The starting design was an 86-residue helical minibinder set against a glycine reductase complex protein from Vescimonas, possibly a single domain of it. All structures and binding effects described here were computed, and none came from measurement.

Target sequence: MYLIVTNNPMAAKEFAGQGEVRLYPEDTYREILVRARDLVYIGHRLCNHPLYGSLRPHETPYRTVVLSDRPQTPDEEECLIMSEAITRIDTFTPPDRAKMPQRILEDYQMIDCSLVRNTFAF

Starting binder sequence: SNFFSKKELKFLEEAKDIFENSPGLTFAEKLEEIKKRAKKVEPEAIMKLLSEYVEDGRLAGLLEIIAPESMSKEDFDYYFKKYILN

Predicted structure:
Amino acid sequence: MYLIVTNNPMAAKEFAGQGEVRLYPEDTYREILVRARDLVYIGHRLCNHPLYGSLRPHETPYRTVVLSDRPQTPDEEECLIMSEAITRIDTFTPPDRAKMPQRILEDYQMIDCSLVRNTFAF
Amino acid sequence: SNFFSKKELKFLEEAKDIFENSPGLTFAEKLEEIKKRAKKVEPEAIMKLLSEYVEDGRLAGLLEIIAPESMSKEDFDYYFKKYILN
């Protein structure tokens, strides 16, 4: 079972069977990464790389981070991955979700789900 | 930066066309059609295109889905570091 932190309502619906979903639909992409970082800092394992679905983080408004459902000893390498991801996205201007057509928002939601889906293999 | 062959640029044009001009296809069907064309280019080319040539973030997202399926994990990690993290 997993802990899933997302601002993507499509991901929250699709992955509800995989564990606890924490949906923050008004969070920015960055706010999701900060929430995930804080969980990794207290020992949740990082199950997907925060940048694989965000080679262009300034273009998508959505992020889904998959974590272990229970904290263990914090992993220094995973802590660094999260801090570096946030530093990288801070070099860009975030997209303004309010100015994006619903069709484009739905495309980005589907892309986010597709990038995350393979995380849930055995 | 990087130069691209005519074959690599043709792949990008086909991917754009499938993505933008196939209203009868679902997202999953578009992804599968683009995957078929992706098999005709070297795996490295997908990462190069992502780094320099793809302006539409949604198309970039589709290529990000395809890239790890088109190569070994070792190759993906190598090219990701080479083209994306640098």
């Amino acid at each position: 079972m997993y802990l899933i932190v997302t601002n993507n309502p499509m991901a929250a619906k699709e992955f509800a069977g995989q564990g606890e979903v924490r949906l923050y639909p008004e969070d920015t992409y960055r706010e999701i990464l900060v929430r995930a970082r804080d969980l990794v800092y207290i020992g949740h394992r990082l199950c997907n790389h925060p940048l694989y679905g965000s080679l262009r983080p300034h273009e998508t408004p959505y992020r889904t981070v998959v974590l272990s459902d229970r904290p263990q000893t914090p992993d220094e390498e995973e802590c660094l991955i999260m801090s570096e991801a946030i530093t990288r996205i801070d070099t860009f201007t975030p997209p303004d979700r309010a100015k994006m057509p619903q069709r484009i928002l739905e495309d980005y939601q589907m892309i986010d789900c597709s990038l995350v889906r393979n995380t849930f293999a055995f | 930066s990087n130069f691209f062959s005519k074959k690599e640029l043709k792949f990008l044009e086909e991917a754009k066309d499938i993505f933008e001009n196939s209203p009868g296809l679902t997202f999953a069907e578009k992804l599968e059609e683009i995957k078929k064309r992706a098999k005709k280019v070297e795996p490295e080319a997908i990462m190069k295109l992502l780094s320099e040539y793809v302006e539409d973030g949604r198309l970039a997202g589709l290529l990000e889905i395809i890239a790890p399926e088109s190569m070994s994990k070792e190759d993906f990690d190598y090219y990701f570091k080479k083209y994306i993290l640098n």

The binder lay across a helical face of the target and a neighbouring loop. On the helical face, binder Phe27 rested on Met110 and Ile111, and binder Ile65 on Ile111, Ser114 and Leu115. Binder Arg58 ran along Ile104, Tyr108 and Ile111 and formed a salt bridge with Asp107.

At the target loop, Leu55 was surrounded by binder Leu50, Glu64, Phe80 and Ile84, while Tyr52 met binder Phe76 and Asp77. The backbones of binder Val54 and Gly57 hydrogen-bonded to target Arg56 and Glu59, respectively. Each variant below was made from the best design up to that point, called the baseline, and compared with it.

Carrying arginine 58 to tryptophan and glutamate 64 to leucine, both in helix 4, the binder was predicted to bind worse than the baseline. No reliable bound structure emerged. Tryptophan could not reproduce the salt bridge to target Asp107, nor leucine the side-chain hydrogen bond to the backbone of target Leu55, so either loss may have contributed.

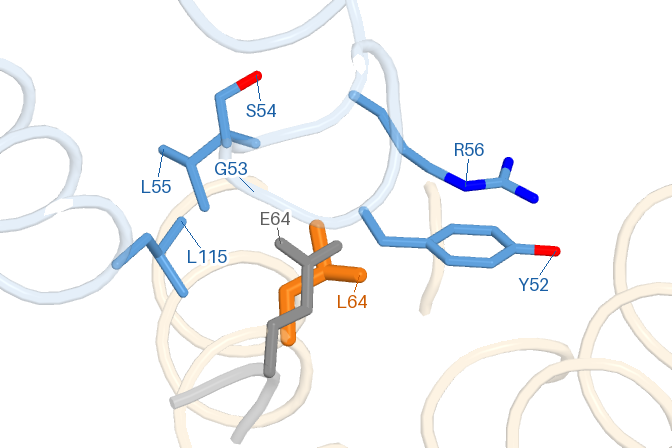
Glutamate 64 to leucine near target Ser54, Leu55 and Arg56, with the old side chain gray, the new one orange and target residues blue. Each close-up shows one of several predicted models, with close polar atoms joined by dashes; a bond that most other predictions lack is treated as absent in the text.

Valine 54 to glutamine, in a binder loop, together with arginine 58 to phenylalanine seemed to leave predicted affinity lower. The binder's placement was again uncertain. Val54 had bonded to target Arg56 through its backbone, which glutamine could also do. That made the loss of charge opposite target Asp107 the likelier cause, though the mutations were not separated.

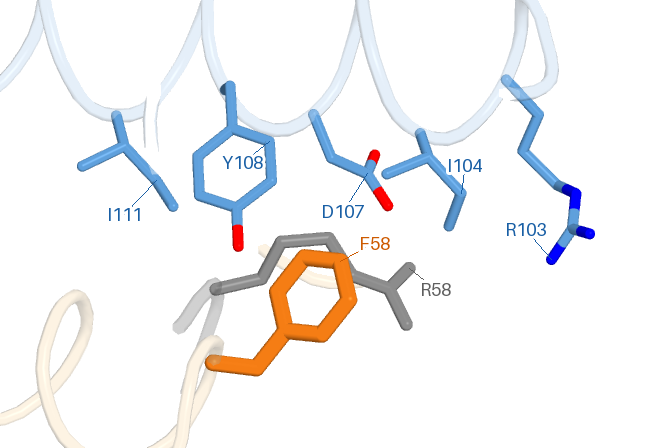
Arginine 58 to phenylalanine beside target Ile104, Asp107, Tyr108 and Ile111.

Phenylalanine 27 to leucine with alanine 28 to lysine, both in helix 2, amounted to an upgrade in predicted binding. Leu27 kept the contacts with target Met110 and Ile111 and also reached Asp107, while Lys28 grazed Met110, where alanine had made no lasting contact. A flexible aliphatic side chain may have fitted this patch better than a flat ring, although the lysine could have shared the credit. Both mutations entered the baseline.

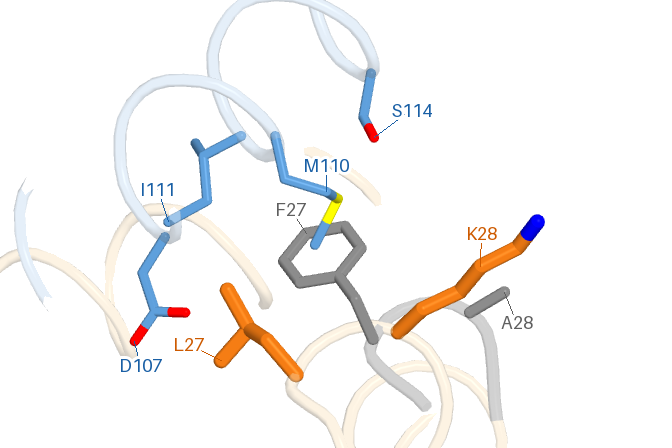
Phenylalanine 27 to leucine and alanine 28 to lysine near target Asp107, Met110 and Ile111.

Tyrosine 53 to phenylalanine, in helix 3, with arginine 58 to lysine was expected to weaken binding greatly. The complex could not be modelled with confidence. Tyr53 had made no regular contact with the target, whereas Arg58 had paired with target Asp107 despite the like charge of target Arg103 nearby. Lysine kept the positive charge but lacked arginine's reach and flat guanidinium group, so charge alone may not have been enough.

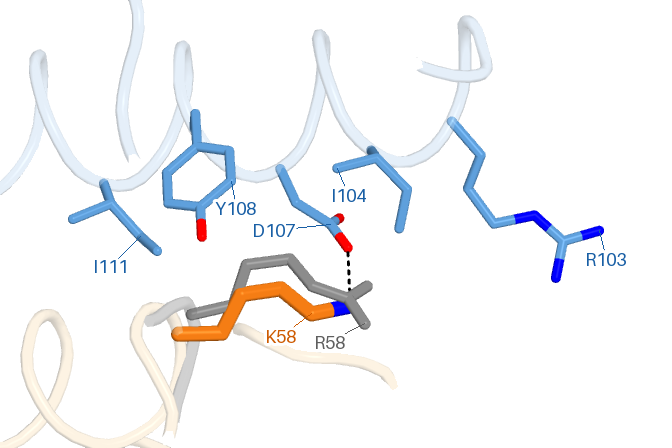
Arginine 58 to lysine among target Arg103, Ile104, Asp107 and Tyr108.

The variant with leucine 27 to lysine and glutamate 64 to leucine probably bound much worse, according to the prediction. It had no dependable bound arrangement to inspect. Lysine put a charge where leucine had covered target Met110 and Ile111, and Leu64 could not keep the hydrogen bond that Glu64 made to target Ser54 in this baseline. Each was a plausible mismatch in polarity.

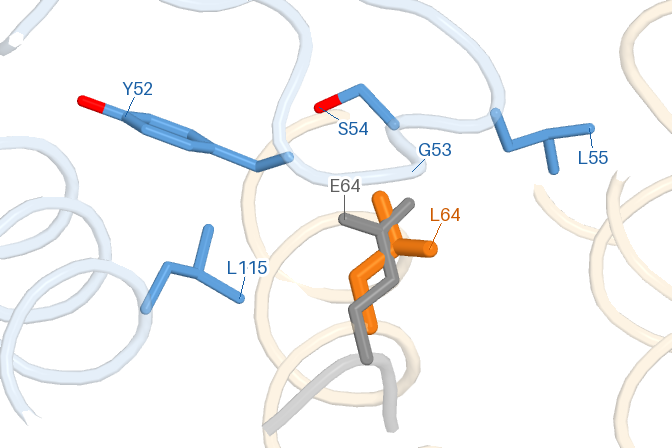
Glutamate 64 to leucine near target Gly53, Ser54 and Leu55.

For leucine 62 to valine and glutamate 64 to valine, both in helix 4, the prediction was a worse binder. The shorter Val62 no longer reached target Ile111, and Val64 traded the hydrogen bond to target Ser54 for packing against Leu115. Binder Phe80 and Leu85 picked up contacts along the target loop, but these apparently did not make up for the losses.

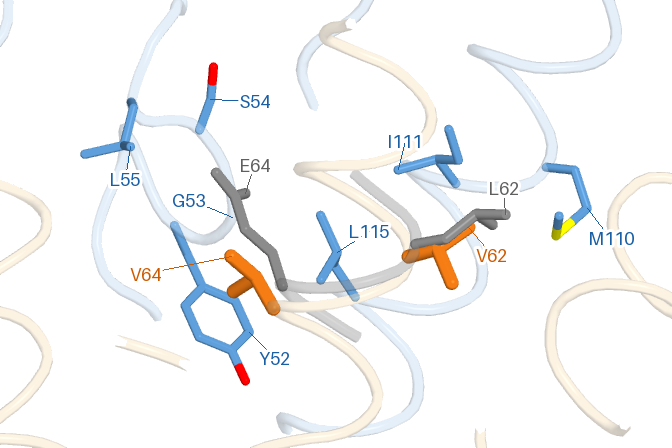
Glutamate 64 to valine and leucine 62 to valine near target Ser54, Ile111 and Leu115.

With serine 51 to glycine in helix 3 and isoleucine 84 to valine in helix 5, the modelled binder bound about as well as the baseline. Position 51 stayed clear of the target. Val84 still lay against target Leu55, and its backbone gained a hydrogen bond to Arg88, so a smaller hydrophobic residue seemed adequate there. The baseline was kept.

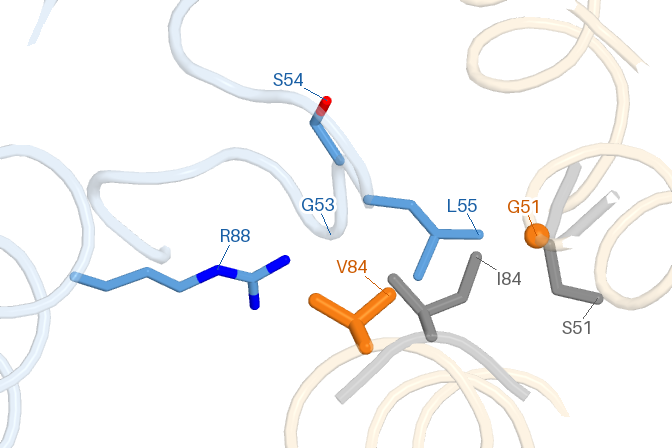
Isoleucine 84 to valine and serine 51 to glycine, shown with target Ser54, Leu55 and Arg88.

Lysine 28 to glutamine with glycine 61 to asparagine appeared to leave computed affinity lower. Gln28 brushed target Met110 much as lysine had. In helix 4, Asn61 pressed against target Ile111, which glycine had only skimmed. A polar amide against a hydrophobic side chain may have been a poor trade, or it may have crowded the helix away from the surface.

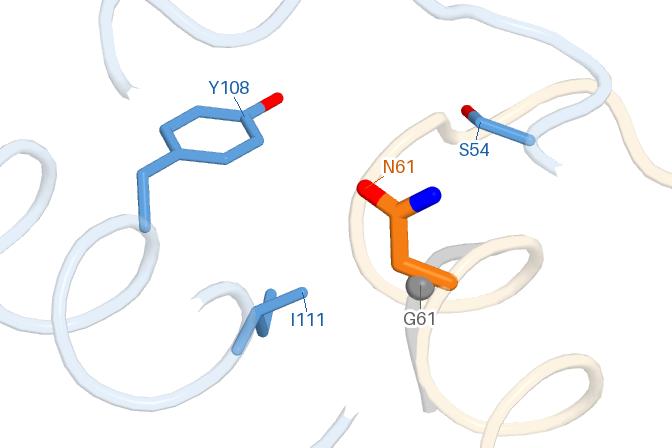
Glycine 61 to asparagine near target Ser54, Tyr108 and Ile111.

Glutamate 52 to isoleucine, in helix 3, with arginine 58 to glutamine counted as a large downgrade in predicted binding. No trustworthy placement was found. Binder Glu52 had stayed off the interface, so suspicion fell mainly on position 58, where the shorter, neutral glutamine could not form a salt bridge with target Asp107.

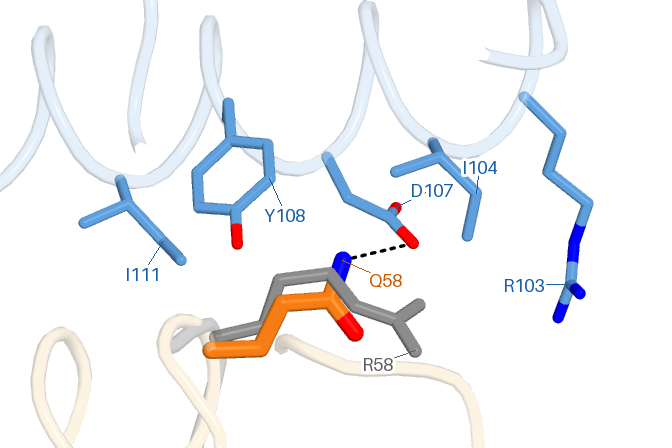
Arginine 58 to glutamine beside target Ile104, Asp107, Tyr108 and Ile111.

Glutamate 55 to glutamine, in a binder loop, with proline 68 to glutamine, in helix 4, was expected to improve binding greatly. Gln55 kept the backbone hydrogen bond to target Arg56 and added one from its side chain. Pro68 had made no sustained contact, but Gln68 lay against target Leu115 and Asn118 and hydrogen-bonded to the latter.

Glutamine's amide can both donate and accept hydrogen bonds, which suits an asparagine partner, and removing proline may also have steadied the helix. Elsewhere, binder Phe80 gained contacts with target His49 and Leu51. Both mutations were carried into the baseline.

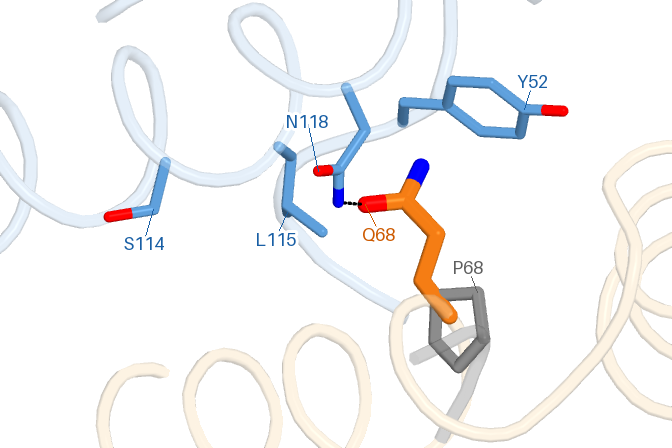
Proline 68 to glutamine near target Tyr52, Leu115 and Asn118.

The variant with glutamine 55 to isoleucine and isoleucine 84 to tyrosine probably bound about equally well, by the prediction. Ile55 gave up its hydrogen bonds to target Arg56, though the backbone of binder Tyr53 now bonded to that residue. Tyr84 contacted target Leu55 and Arg88 as isoleucine had. Both positions looked tolerant, hinting that the preceding gain owed more to Gln68 than to Gln55. The baseline was unchanged.

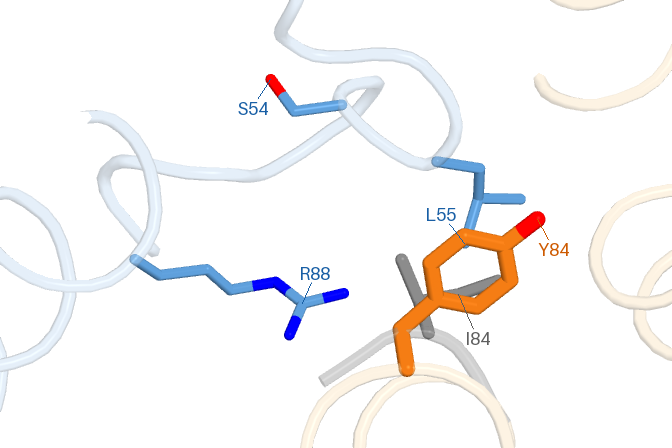
Isoleucine 84 to tyrosine beside target Ser54, Leu55 and Arg88.

For arginine 58 to glutamate with leucine 85 to valine, in helix 5, the prediction was a far worse binder. Glu58 set a negative charge near target Asp107, presumably turning attraction into repulsion, and lost the packing against Ile104 and Ile111. Val85 lost contact with target His49 and the backbone hydrogen bond to Arg88. Binder Gln68 also lost its hydrogen bond to target Asn118.

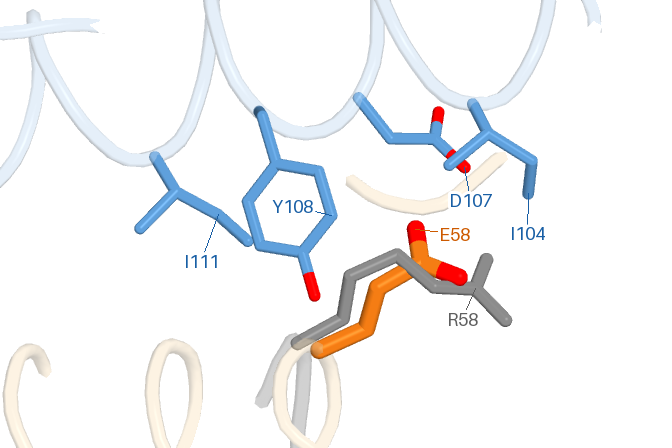
Arginine 58 to glutamate among target Ile104, Asp107, Tyr108 and Ile111.

Carrying arginine 58 to histidine and isoleucine 84 to tyrosine, the binder was predicted to bind much worse than the baseline. His58 still lay against target Ile104, Asp107, Tyr108 and Ile111, but the salt bridge and the backbone hydrogen bond to Tyr108 were gone. Tyr84 kept its contacts and had already appeared in a neutral variant. This pointed to position 58 and suggested that packing there was insufficient without arginine's polar interactions.

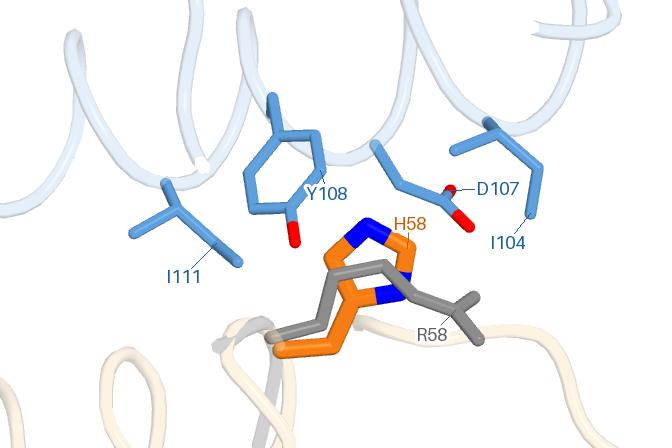
Arginine 58 to histidine beside target Ile104, Asp107, Tyr108 and Ile111.

Glycine 61 to asparagine with glutamine 68 to arginine seemed to leave predicted affinity far lower. Asn61 again pressed on target Ile111. Arg68 left target Leu115 and Asn118 for Tyr52, hydrogen-bonding to its backbone, while binder Phe76 and Asp77 lost their hold on that tyrosine. The long arginine may have displaced useful contacts. The backbone bond from binder Arg58 to target Tyr108 also disappeared.

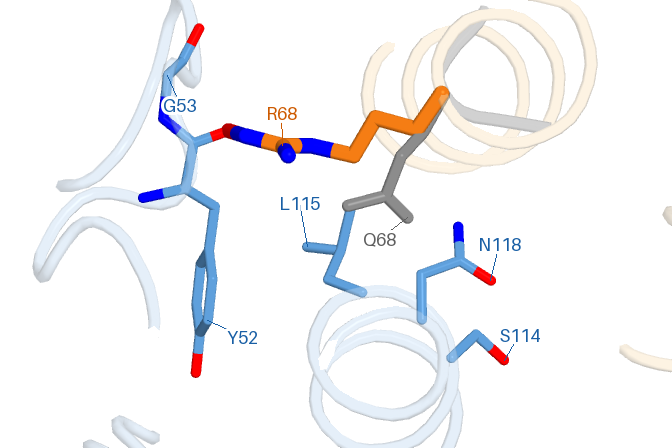
Glutamine 68 to arginine near target Tyr52, Leu115 and Asn118.

Isoleucine 65 to lysine with glutamine 68 to tyrosine, both in helix 4, came out as a large downgrade in modelled binding. Lys65 hydrogen-bonded to target Asn118 and the backbone of Ser114, but it lost Ile111 and brought its charge near Arg117. Tyr68 touched target Asn118 without a hydrogen bond and left Leu115. The new polar bonds apparently did not repay the lost hydrophobic packing and the likely repulsion.

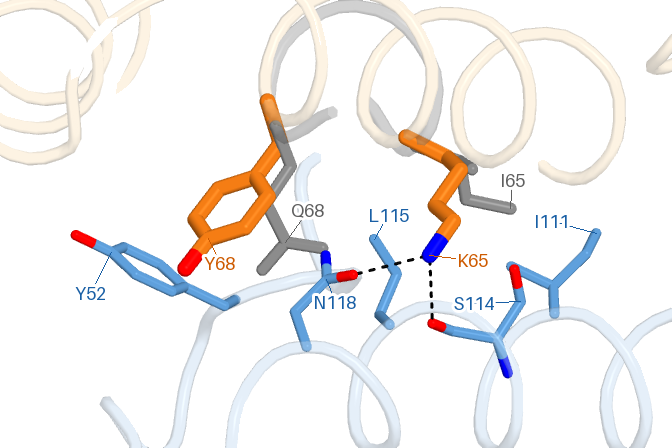
Isoleucine 65 to lysine and glutamine 68 to tyrosine near target Ile111, Ser114, Leu115 and Asn118.

Glutamate 8 to aspartate, in helix 1, with leucine 50 to glutamine, in helix 3, was expected to improve binding. Position 8 remained away from the target. Gln50 exchanged packing on target Leu55 for backbone and side-chain hydrogen bonds to Arg56, whose guanidinium is a good donor for an amide oxygen.

Binder Ala60 also settled against target Arg56, and binder Glu64 regained its bond to target Ser54, although binder Asp77 lost its bond to target Tyr52. Gln50 was the likelier source of the gain, and both mutations joined the baseline.

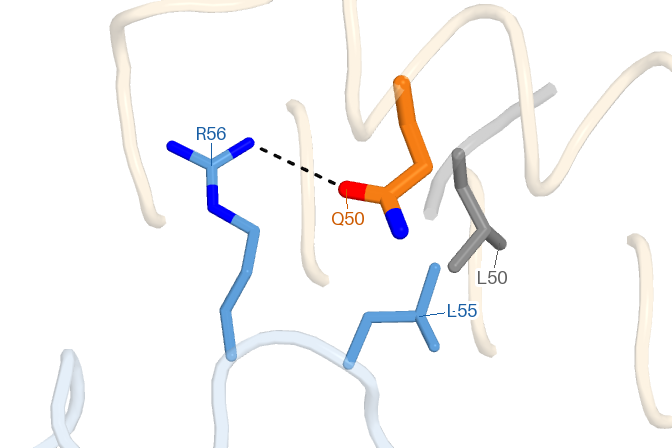
Leucine 50 to glutamine beside target Leu55 and Arg56.

The variant with leucine 27 to valine and phenylalanine 80 to leucine probably bound worse, going by the prediction. Val27 still met target Asp107 and Met110 but fell short of Ile111. In helix 5, Leu80 kept target His49 but lost Gly53, and binder Phe76 and Asp77 both let go of His49. The smaller side chains seemed to leave both patches less well covered.

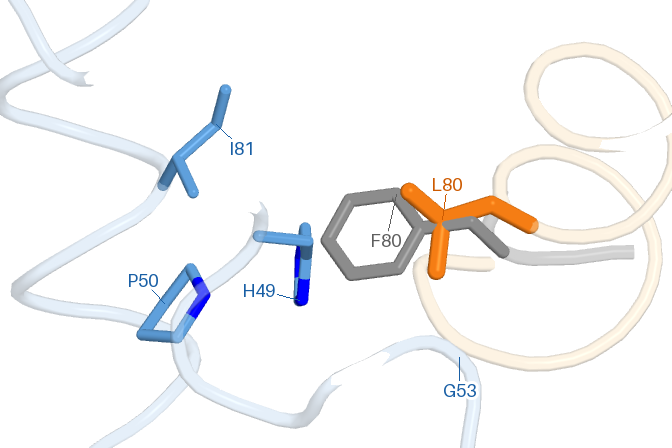
Phenylalanine 80 to leucine near target His49, Pro50, Gly53 and Ile81.

The best design overall carried six mutations: glutamate 8 to aspartate, phenylalanine 27 to leucine, alanine 28 to lysine, leucine 50 to glutamine, glutamate 55 to glutamine and proline 68 to glutamine. It was predicted to bind far better than the starting design, with a confidently modelled interface.

Final binder sequence: SNFFSKKDLKFLEEAKDIFENSPGLTLKEKLEEIKKRAKKVEPEAIMKLQSEYVQDGRLAGLLEIIAQESMSKEDFDYYFKKYILN

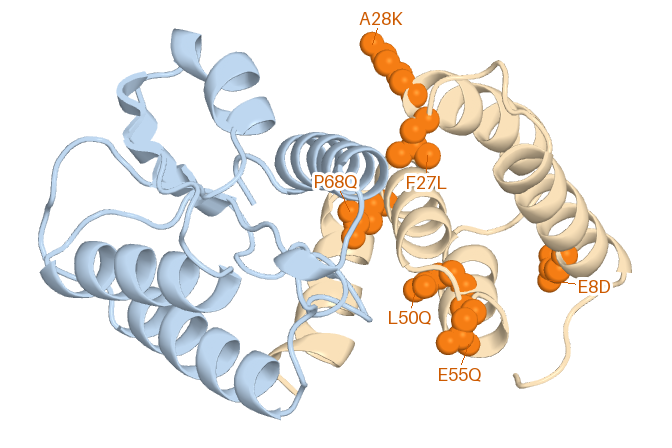
The final complex, with the target pale blue, the binder pale orange and side chains that differ from the start as orange spheres.

Because mutations always came in pairs, the preferences at single positions remained inferences. On the target's helical face, the predictions most consistently favored arginine at binder position 58, bridging to Asp107 while lying along Ile104, Tyr108 and Ile111. Every variant that replaced it fared worse, even with lysine. Around target Met110, Ile111 and Leu115, they favored aliphatic side chains of sufficient reach, namely Leu27, Leu62 and Ile65, with room left by Gly61. Glutamine at 68 suited target Asn118.

Along the target loop, the predictions favored hydrogen-bonding partners: Gln50 and the nearby binder backbone for Arg56, and Glu64 for Ser54 and the Leu55 backbone. They also favored keeping the ring of binder Phe80 against target His49 and Gly53, while binder positions 51, 55 and 84 tolerated the changes tried. The choices to avoid, by these predictions, were any replacement of Arg58, lysine at 27 or 65, valine at 27 or 62, asparagine at 61, a hydrophobic residue at 64, and arginine or tyrosine at 68.